# Varying a nanobody against a bacterial transcriptional regulator

The surface this nanobody covered was a patch of helices and adjoining loops on a transcriptional regulator from Gammaproteobacteria. It mixed small and hydrophobic residues with a histidine and several charged side chains.

Target sequence: MRNSTASQKKQSKGSSGNWHRADIVAALHKRGLTLASLSRSHGLAPRTLNNALERHYPRAERIIAGALDTIPETLWPERYELKTGQKSK

Starting nanobody: QVQLVESGGGMVQPGGSLRLSCAASGFTDSVILSSWVRRAPGKGPEWVSTIYHRSGKPDYADSVKGRFTISRDNAKNTLYLQMNSLKPEDTALYYCAKLVLSGGSPRAYWGQGTQVTVSS

Structure prediction before any mutation:
Amino acid sequence: MRNSTASQKKQSKGSSGNWHRADIVAALHKRGLTLASLSRSHGLAPRTLNNALERHYPRAERIIAGALDTIPETLWPERYELKTGQKSK
Amino acid sequence: QVQLVESGGGMVQPGGSLRLSCAASGFTDSVILSSWVRRAPGKGPEWVSTIYHRSGKPDYADSVKGRFTISRDNAKNTLYLQMNSLKPEDTALYYCAKLVLSGGSPRAYWGQGTQVTVSS
Repeated sequence: MRNSTASQKKQSKGSSGNWHRADIVAALHKRGLTLASLSRSHGLAPRTLNNALERHYPRAERIIAGALDTIPETLWPERYELKTGQKSK
Repeated sequence: QVQLVESGGGMVQPGGSLRLSCAASGFTDSVILSSWVRRAPGKGPEWVSTIYHRSGKPDYADSVKGRFTISRDNAKNTLYLQMNSLKPEDTALYYCAKLVLSGGSPRAYWGQGTQVTVSS
């Protein structure tokens, strides 16, 4: 989980930062889902989808985003902005 | 009591098509999503496709996108996978899975699989 403090809040005009992991987990729970259950229904080890909360993992990101009826770029915009040629780590 | 039964597998030449079916019975709780997962010889499970029951939206692994189509027939309680432009790499045992909300907890159910063999 990446920590966000008040001084490091990533919301700015014209862009939005990655969703906090807690918000992703809560959104899944509201739909009756857990990362473990999504992993199992996709033939993955129970903790495999948790890796998407920590690092770029496109397959896991698609599964989580699909379960939330959205796309990975909405949940993790910073991970997909790197495709525009910006270097960020 | 809860049962998922796959069918429609078989042998087909490269470039051919098959339609897999997954008949569901005994489900009394809401199904959240249905998936197809395949297991090639000597390999672990590989996710193929998912359909979310509320939205009806499908998703696919990159390796099958554009060739495979997942769909449901609610009246027949059956999940389908239309497989076109089949390649030898698609040879696998294909399973259907459903994620069901049971008593407030999600639970996954699996079928026994149907064999697909693509060979020249």

Nothing was measured at the bench: all structures and effects on binding were computed. A script chose the mutations, and each step was built on and compared with the working design, the best variant up to that point. Numbering runs sequentially along each chain, with no antibody scheme, and every mutation is in the binder.

1. For this binder, S55R was predicted to be binding-neutral. The CDR2 serine had only grazed target D69, whereas arginine lay against it and formed a salt bridge. Exposed charge pairs often gain little over their interactions with water, which may explain the tie. The working design kept S55.

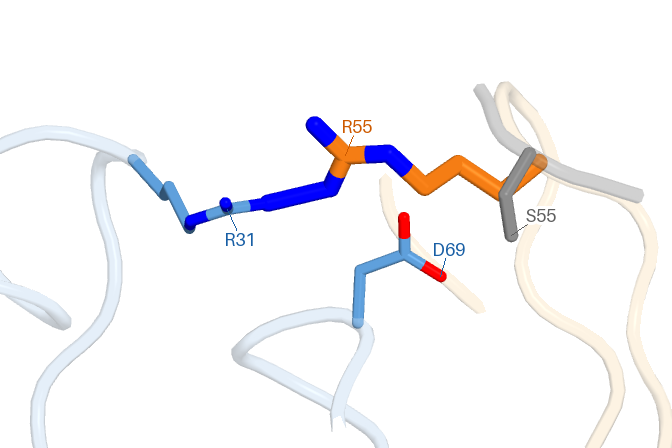
S55R is shown near target R31 and D69, with the old side chain in gray, the new one in orange and target residues in blue. Here and below, any dashes link polar atoms that lie close in one sampled model; the description keeps to bonds found in a majority of the models.

2. When I32L and L99F were applied together, predicted binding weakened sharply. I32 in CDR1 had rested on target L33, and L99 in CDR3 on target L33, S37 and S41. The variant could not be placed reliably. The larger ring may have crowded this patch, but neither mutation could be blamed alone, and both were dropped.

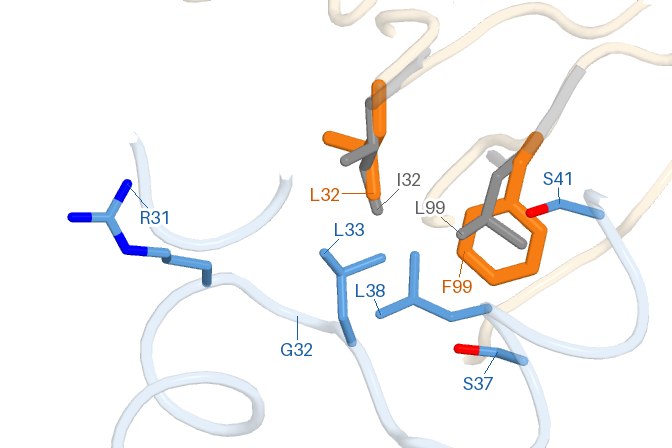
L99F and I32L are shown with target R31, G32, L33, S37, L38 and S41.

3. What A108I did to modelled binding was strengthen it. Alanine at this CDR3 position had reached only target S41, while isoleucine spanned S37, R40 and S41, plausibly covering the helix better. Elsewhere, binder D59 gained contact with target R62, and binder P106 lost target L33. I108 entered the working design.

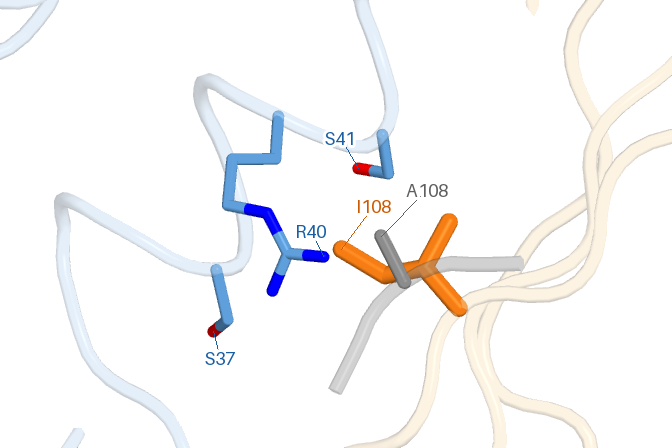
A108I is shown beside target S37, R40 and S41.

4. For this binder, I108S was expected to hinder binding. Serine merely brushed target S37, R40 and S41, where isoleucine had sat snugly. It was probably too short to fill the space, and I108 stayed.

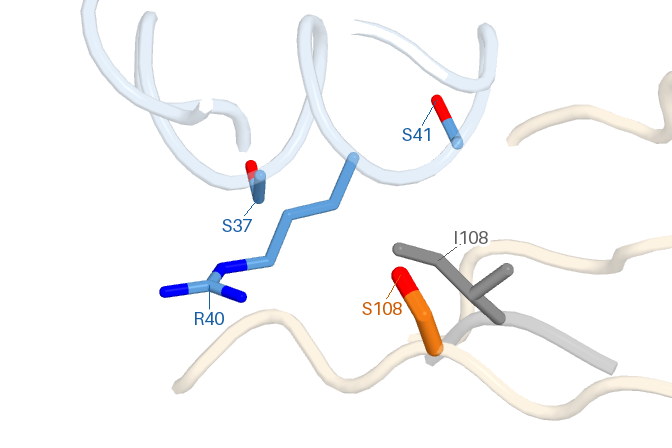
I108S is shown with target S37, R40 and S41.

5. When I108Q was applied, computed binding became far weaker. Glutamine replaced a branched hydrocarbon on target S37, R40 and S41 with a flexible, polar chain. No dependable bound structure emerged, so there were no new contacts to explain the loss. The mutation was discarded.

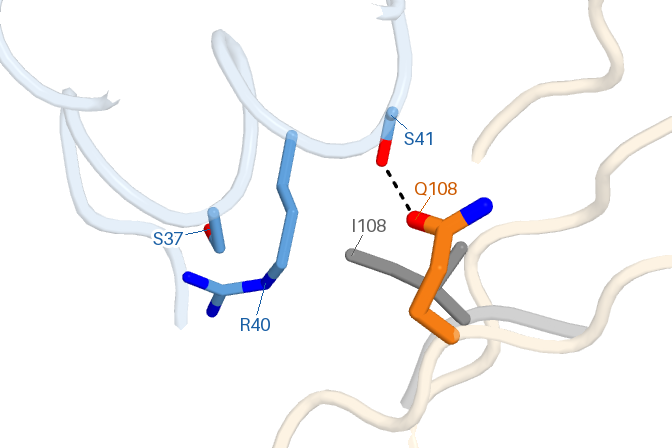
I108Q is shown near target S37, R40 and S41.

6. What S35T and S55T together did to predicted binding was strengthen it. In CDR1, T35 kept serine's hydrogen bond to the backbone of target S41 and, with an extra methyl group, also leaned on target H42. In CDR2, T55 just reached target D69, where serine had by then lacked a steady contact. Binder P45 also picked up target G43. The added packing may have helped, but the gain belonged to the pair, and both were carried forward.

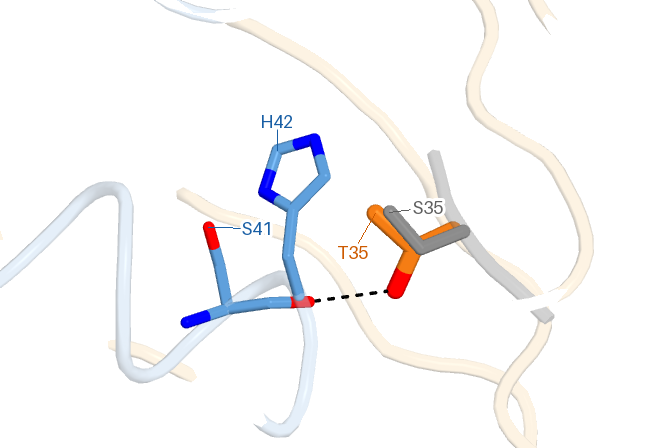
S35T is shown beside target S41 and H42.

7. For this binder, T35N was predicted to hinder binding severely. Asparagine kept threonine's contacts and added hydrogen bonds to target S41 and H42, while binder Y52 bonded to the backbone of target A67 and binder W110 met target G43. However, binder L33 lost target H42, and binder D59 lost target R62. The new bonds perhaps failed to repay the disturbed packing and the cost of burying an amide. T35 remained.

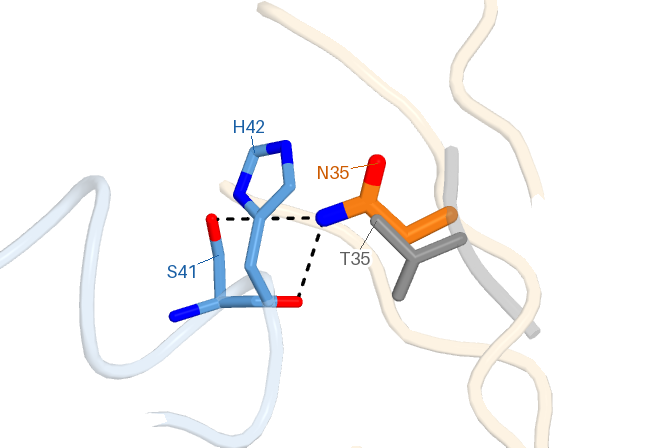
T35N is shown with target S41 and H42.

8. When P106L was applied, the modelled hold on the target weakened. Leucine extended this CDR3 position's reach from target S37 to G32 and L33 as well. Binder Y52 and L99 also gained contacts, but binder L101 lost target G32 and binder I108 lost target S37. Proline restricts the backbone, so it may have held the loop in a shape that suited its neighbours. The working design kept it.

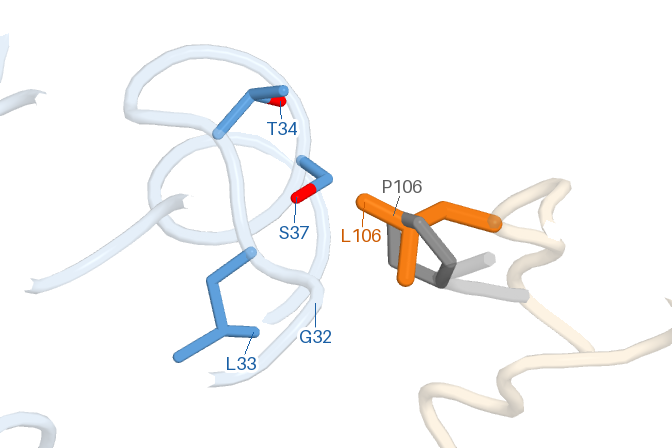
P106L is shown near target G32, L33, T34 and S37.

9. What Y52D and I108V did to computed binding was weaken it greatly. Y52 in CDR2 had covered target G66 and A67 and hydrogen-bonded to the backbone of target I63, while I108 had spanned target S37, R40 and S41. The variant had no trustworthy placement. Trading a ring for a small charged group was a plausible cause, but the shorter valine could also have contributed. Neither was kept.

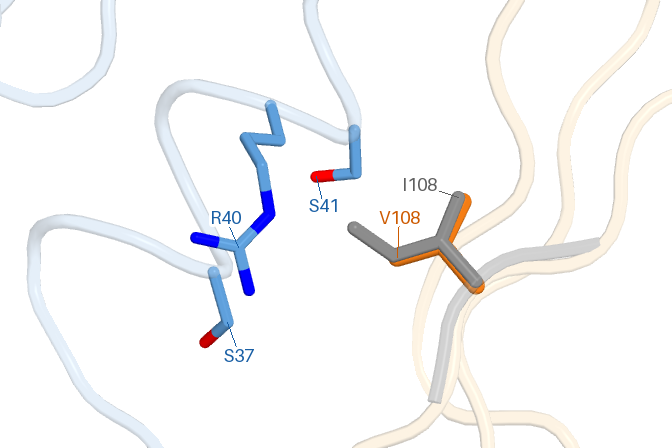
I108V is shown with target S37, R40 and S41, with the variant laid onto the earlier design's pose.

10. For this binder, Y52W was predicted to help binding. Tryptophan gave up tyrosine's hydrogen bond but kept target G66 and A67 and added packing against target L38 and I63. The broader ring seemed to suit this nonpolar patch, where glycine and alanine leave room for a large partner. W52 joined the working design.

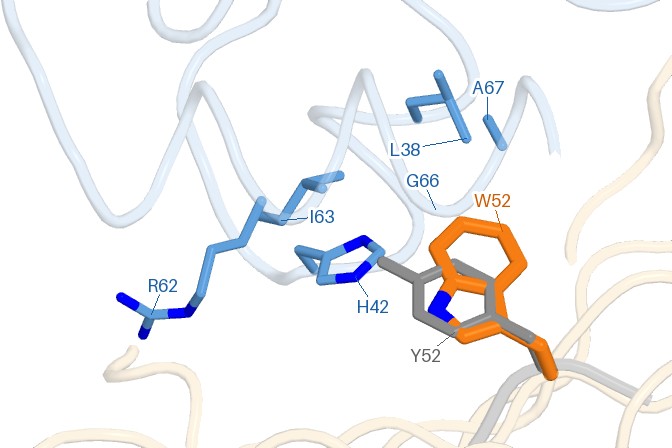
Y52W is shown among target L38, H42, R62, I63, G66 and A67.

11. When T50D was applied, predicted binding fell steeply. T50 in CDR2 had both hydrogen-bonded to target H42 and nestled against it, and the aspartate variant yielded no reliable complex. A charge was probably costly among the largely nonpolar binder groups around that histidine. T50 was retained.

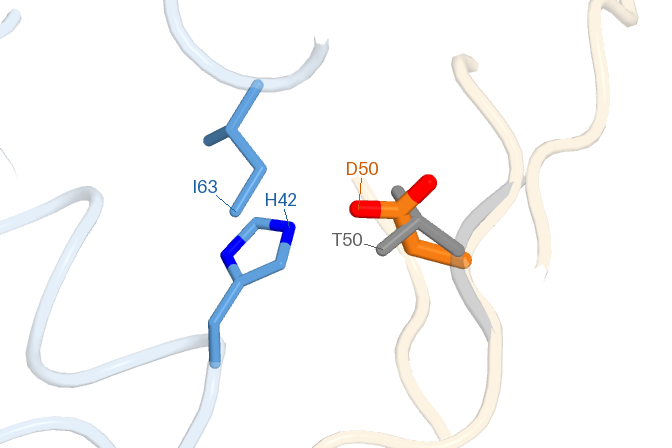
T50D is shown with target H42 and I63, with the variant laid onto the earlier design's pose.

12. What I108M did to modelled binding was weaken it drastically. Methionine still lay against target R40 and S41 but lost S37. Hydrophobicity alone was apparently not enough, although the contacts did not explain so large a drop. Isoleucine stayed.

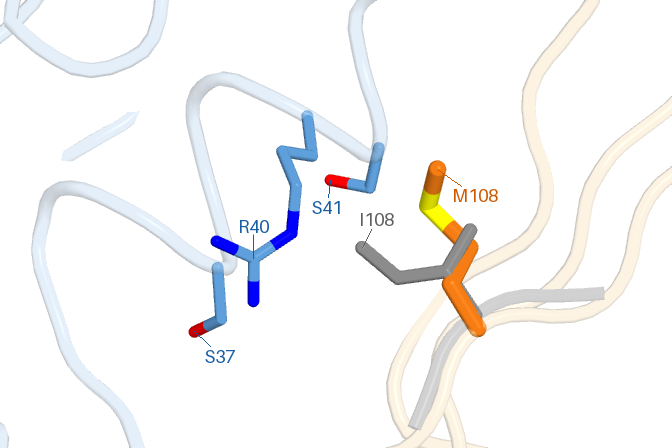
I108M is shown beside target S37, R40 and S41.

13. For this binder, I32L with S105D was expected to hinder binding. Leucine met target L33 just as isoleucine had, while D105 in CDR3 lost serine's faint touch on target G32. These small changes did not reveal whether shape or charge was responsible, and both mutations were set aside.

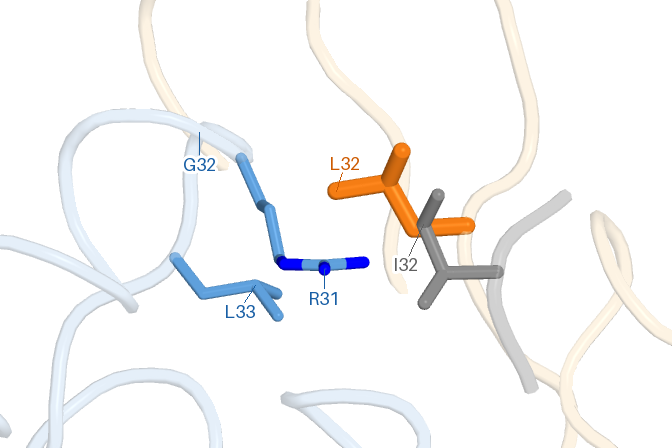
I32L is shown near target R31, G32 and L33.

14. When S105E and I108A were applied, computed binding weakened. E105 made no lasting contact where serine had skimmed target G32, and A108 kept target R40 and S41 but lost S37. Binder L99 shifted from target L33 to S37, while binder P106 and W110 gained target L33 and G43, respectively. The rearrangement apparently did not compensate, and the pair was dropped.

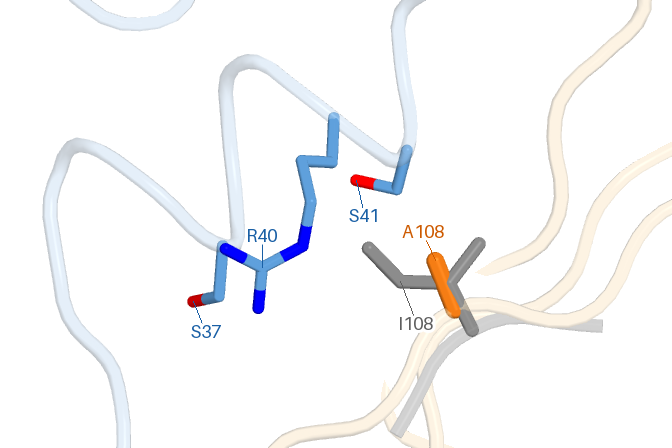
I108A is shown with target S37, R40 and S41.

15. What I108A alone did to predicted binding was weaken it. Alanine held only target S41, losing S37 and R40, although binder L99 gained target S37 and binder W110 gained target G43. Shortening this side chain was thus costly even with S105 intact, probably because it covered less of the helix. I108 remained.

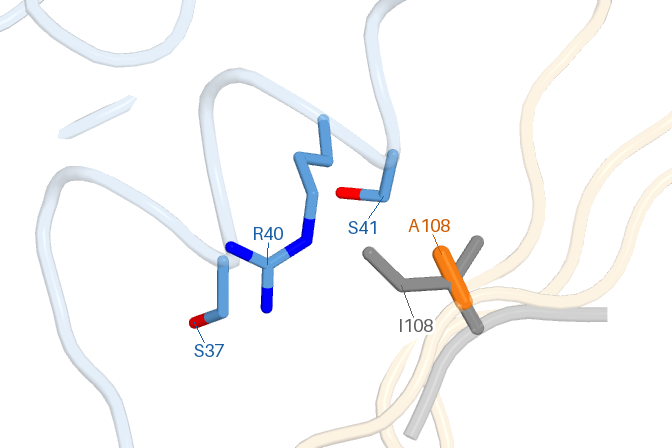
I108A is shown beside target S37, R40 and S41.

16. For this binder, now carrying W52, T35N was predicted to hinder binding. Asparagine preserved threonine's contacts with target S41 and H42 and added a hydrogen bond to H42, but binder L33 and T50 stopped packing against that histidine. As in step 7, extra hydrogen bonding seemed a poor trade for the surrounding fit. T35 was kept.

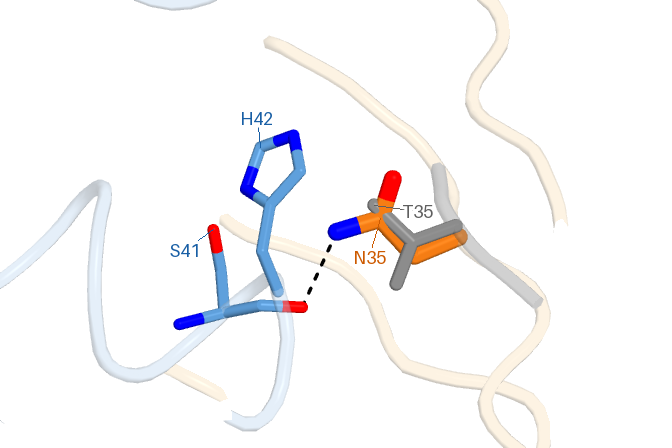
T35N is shown near target S41 and H42.

17. When I108E was applied, modelled binding persisted about unchanged. Glutamate lost target S37 but lay along R40 and S41 and formed a salt bridge with R40, while binder L99 moved from target L33 to S37. The charge pair may have offset the lost packing, which would also fit the poor showing of uncharged glutamine. The working design kept I108.

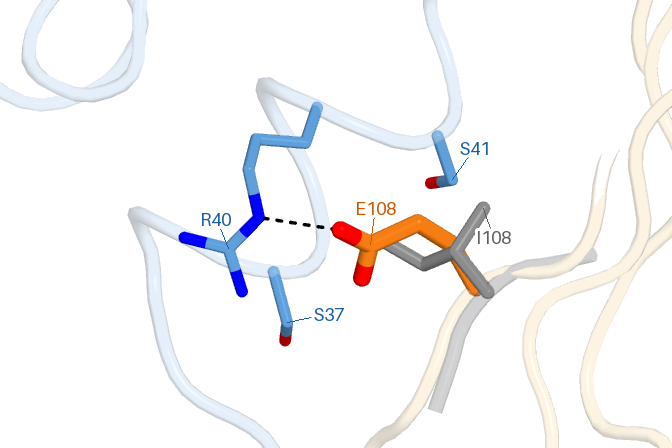
I108E is shown with target S37, R40 and S41.

The best variant of the series came from step 10 and carried S35T, Y52W, S55T and A108I. It was predicted to bind far better than the start, with a confidently modelled interface.

Final nanobody: QVQLVESGGGMVQPGGSLRLSCAASGFTDSVILSTWVRRAPGKGPEWVSTIWHRTGKPDYADSVKGRFTISRDNAKNTLYLQMNSLKPEDTALYYCAKLVLSGGSPRIYWGQGTQVTVSS

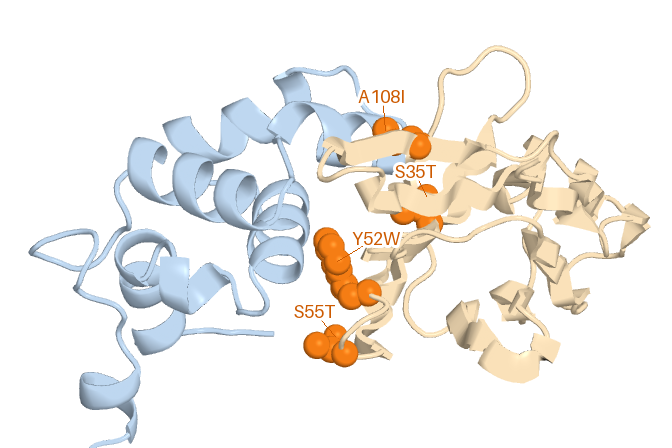
The whole final complex is shown with the target in pale blue, the binder in pale orange and the side chains that differ from the start as orange spheres.

The predictions favored a close fit around target S41 and H42. Binder L33, V37 and W47 lined the histidine, while T35 and T50 each combined compact packing with a hydrogen bond. On the nonpolar patch of target L38, I63, G66 and A67, they favored a broad aromatic ring at binder position 52, with tryptophan ahead of tyrosine.

Against target S37, R40 and S41, binder position 108 did best with branched isoleucine or with glutamate paired to the arginine. Binder I32, L99, L101 and P106 covered the neighbouring stretch around target G32, L33 and S37, with proline preferred to leucine at 106. Binder R54 and D59 formed salt bridges with target D69 and R62, though neither was varied.

The changes to avoid, by these predictions, were asparagine at binder position 35, aspartate at 50, and either small or long uncharged side chains at 108. I32L, L99F, Y52D, I108V and acids at 105 appeared only in losing pairs, so their individual effects stayed unresolved. Overall, the predictions favored side chains that fitted this surface closely, and an extra hydrogen bond or salt bridge was no guarantee of a gain.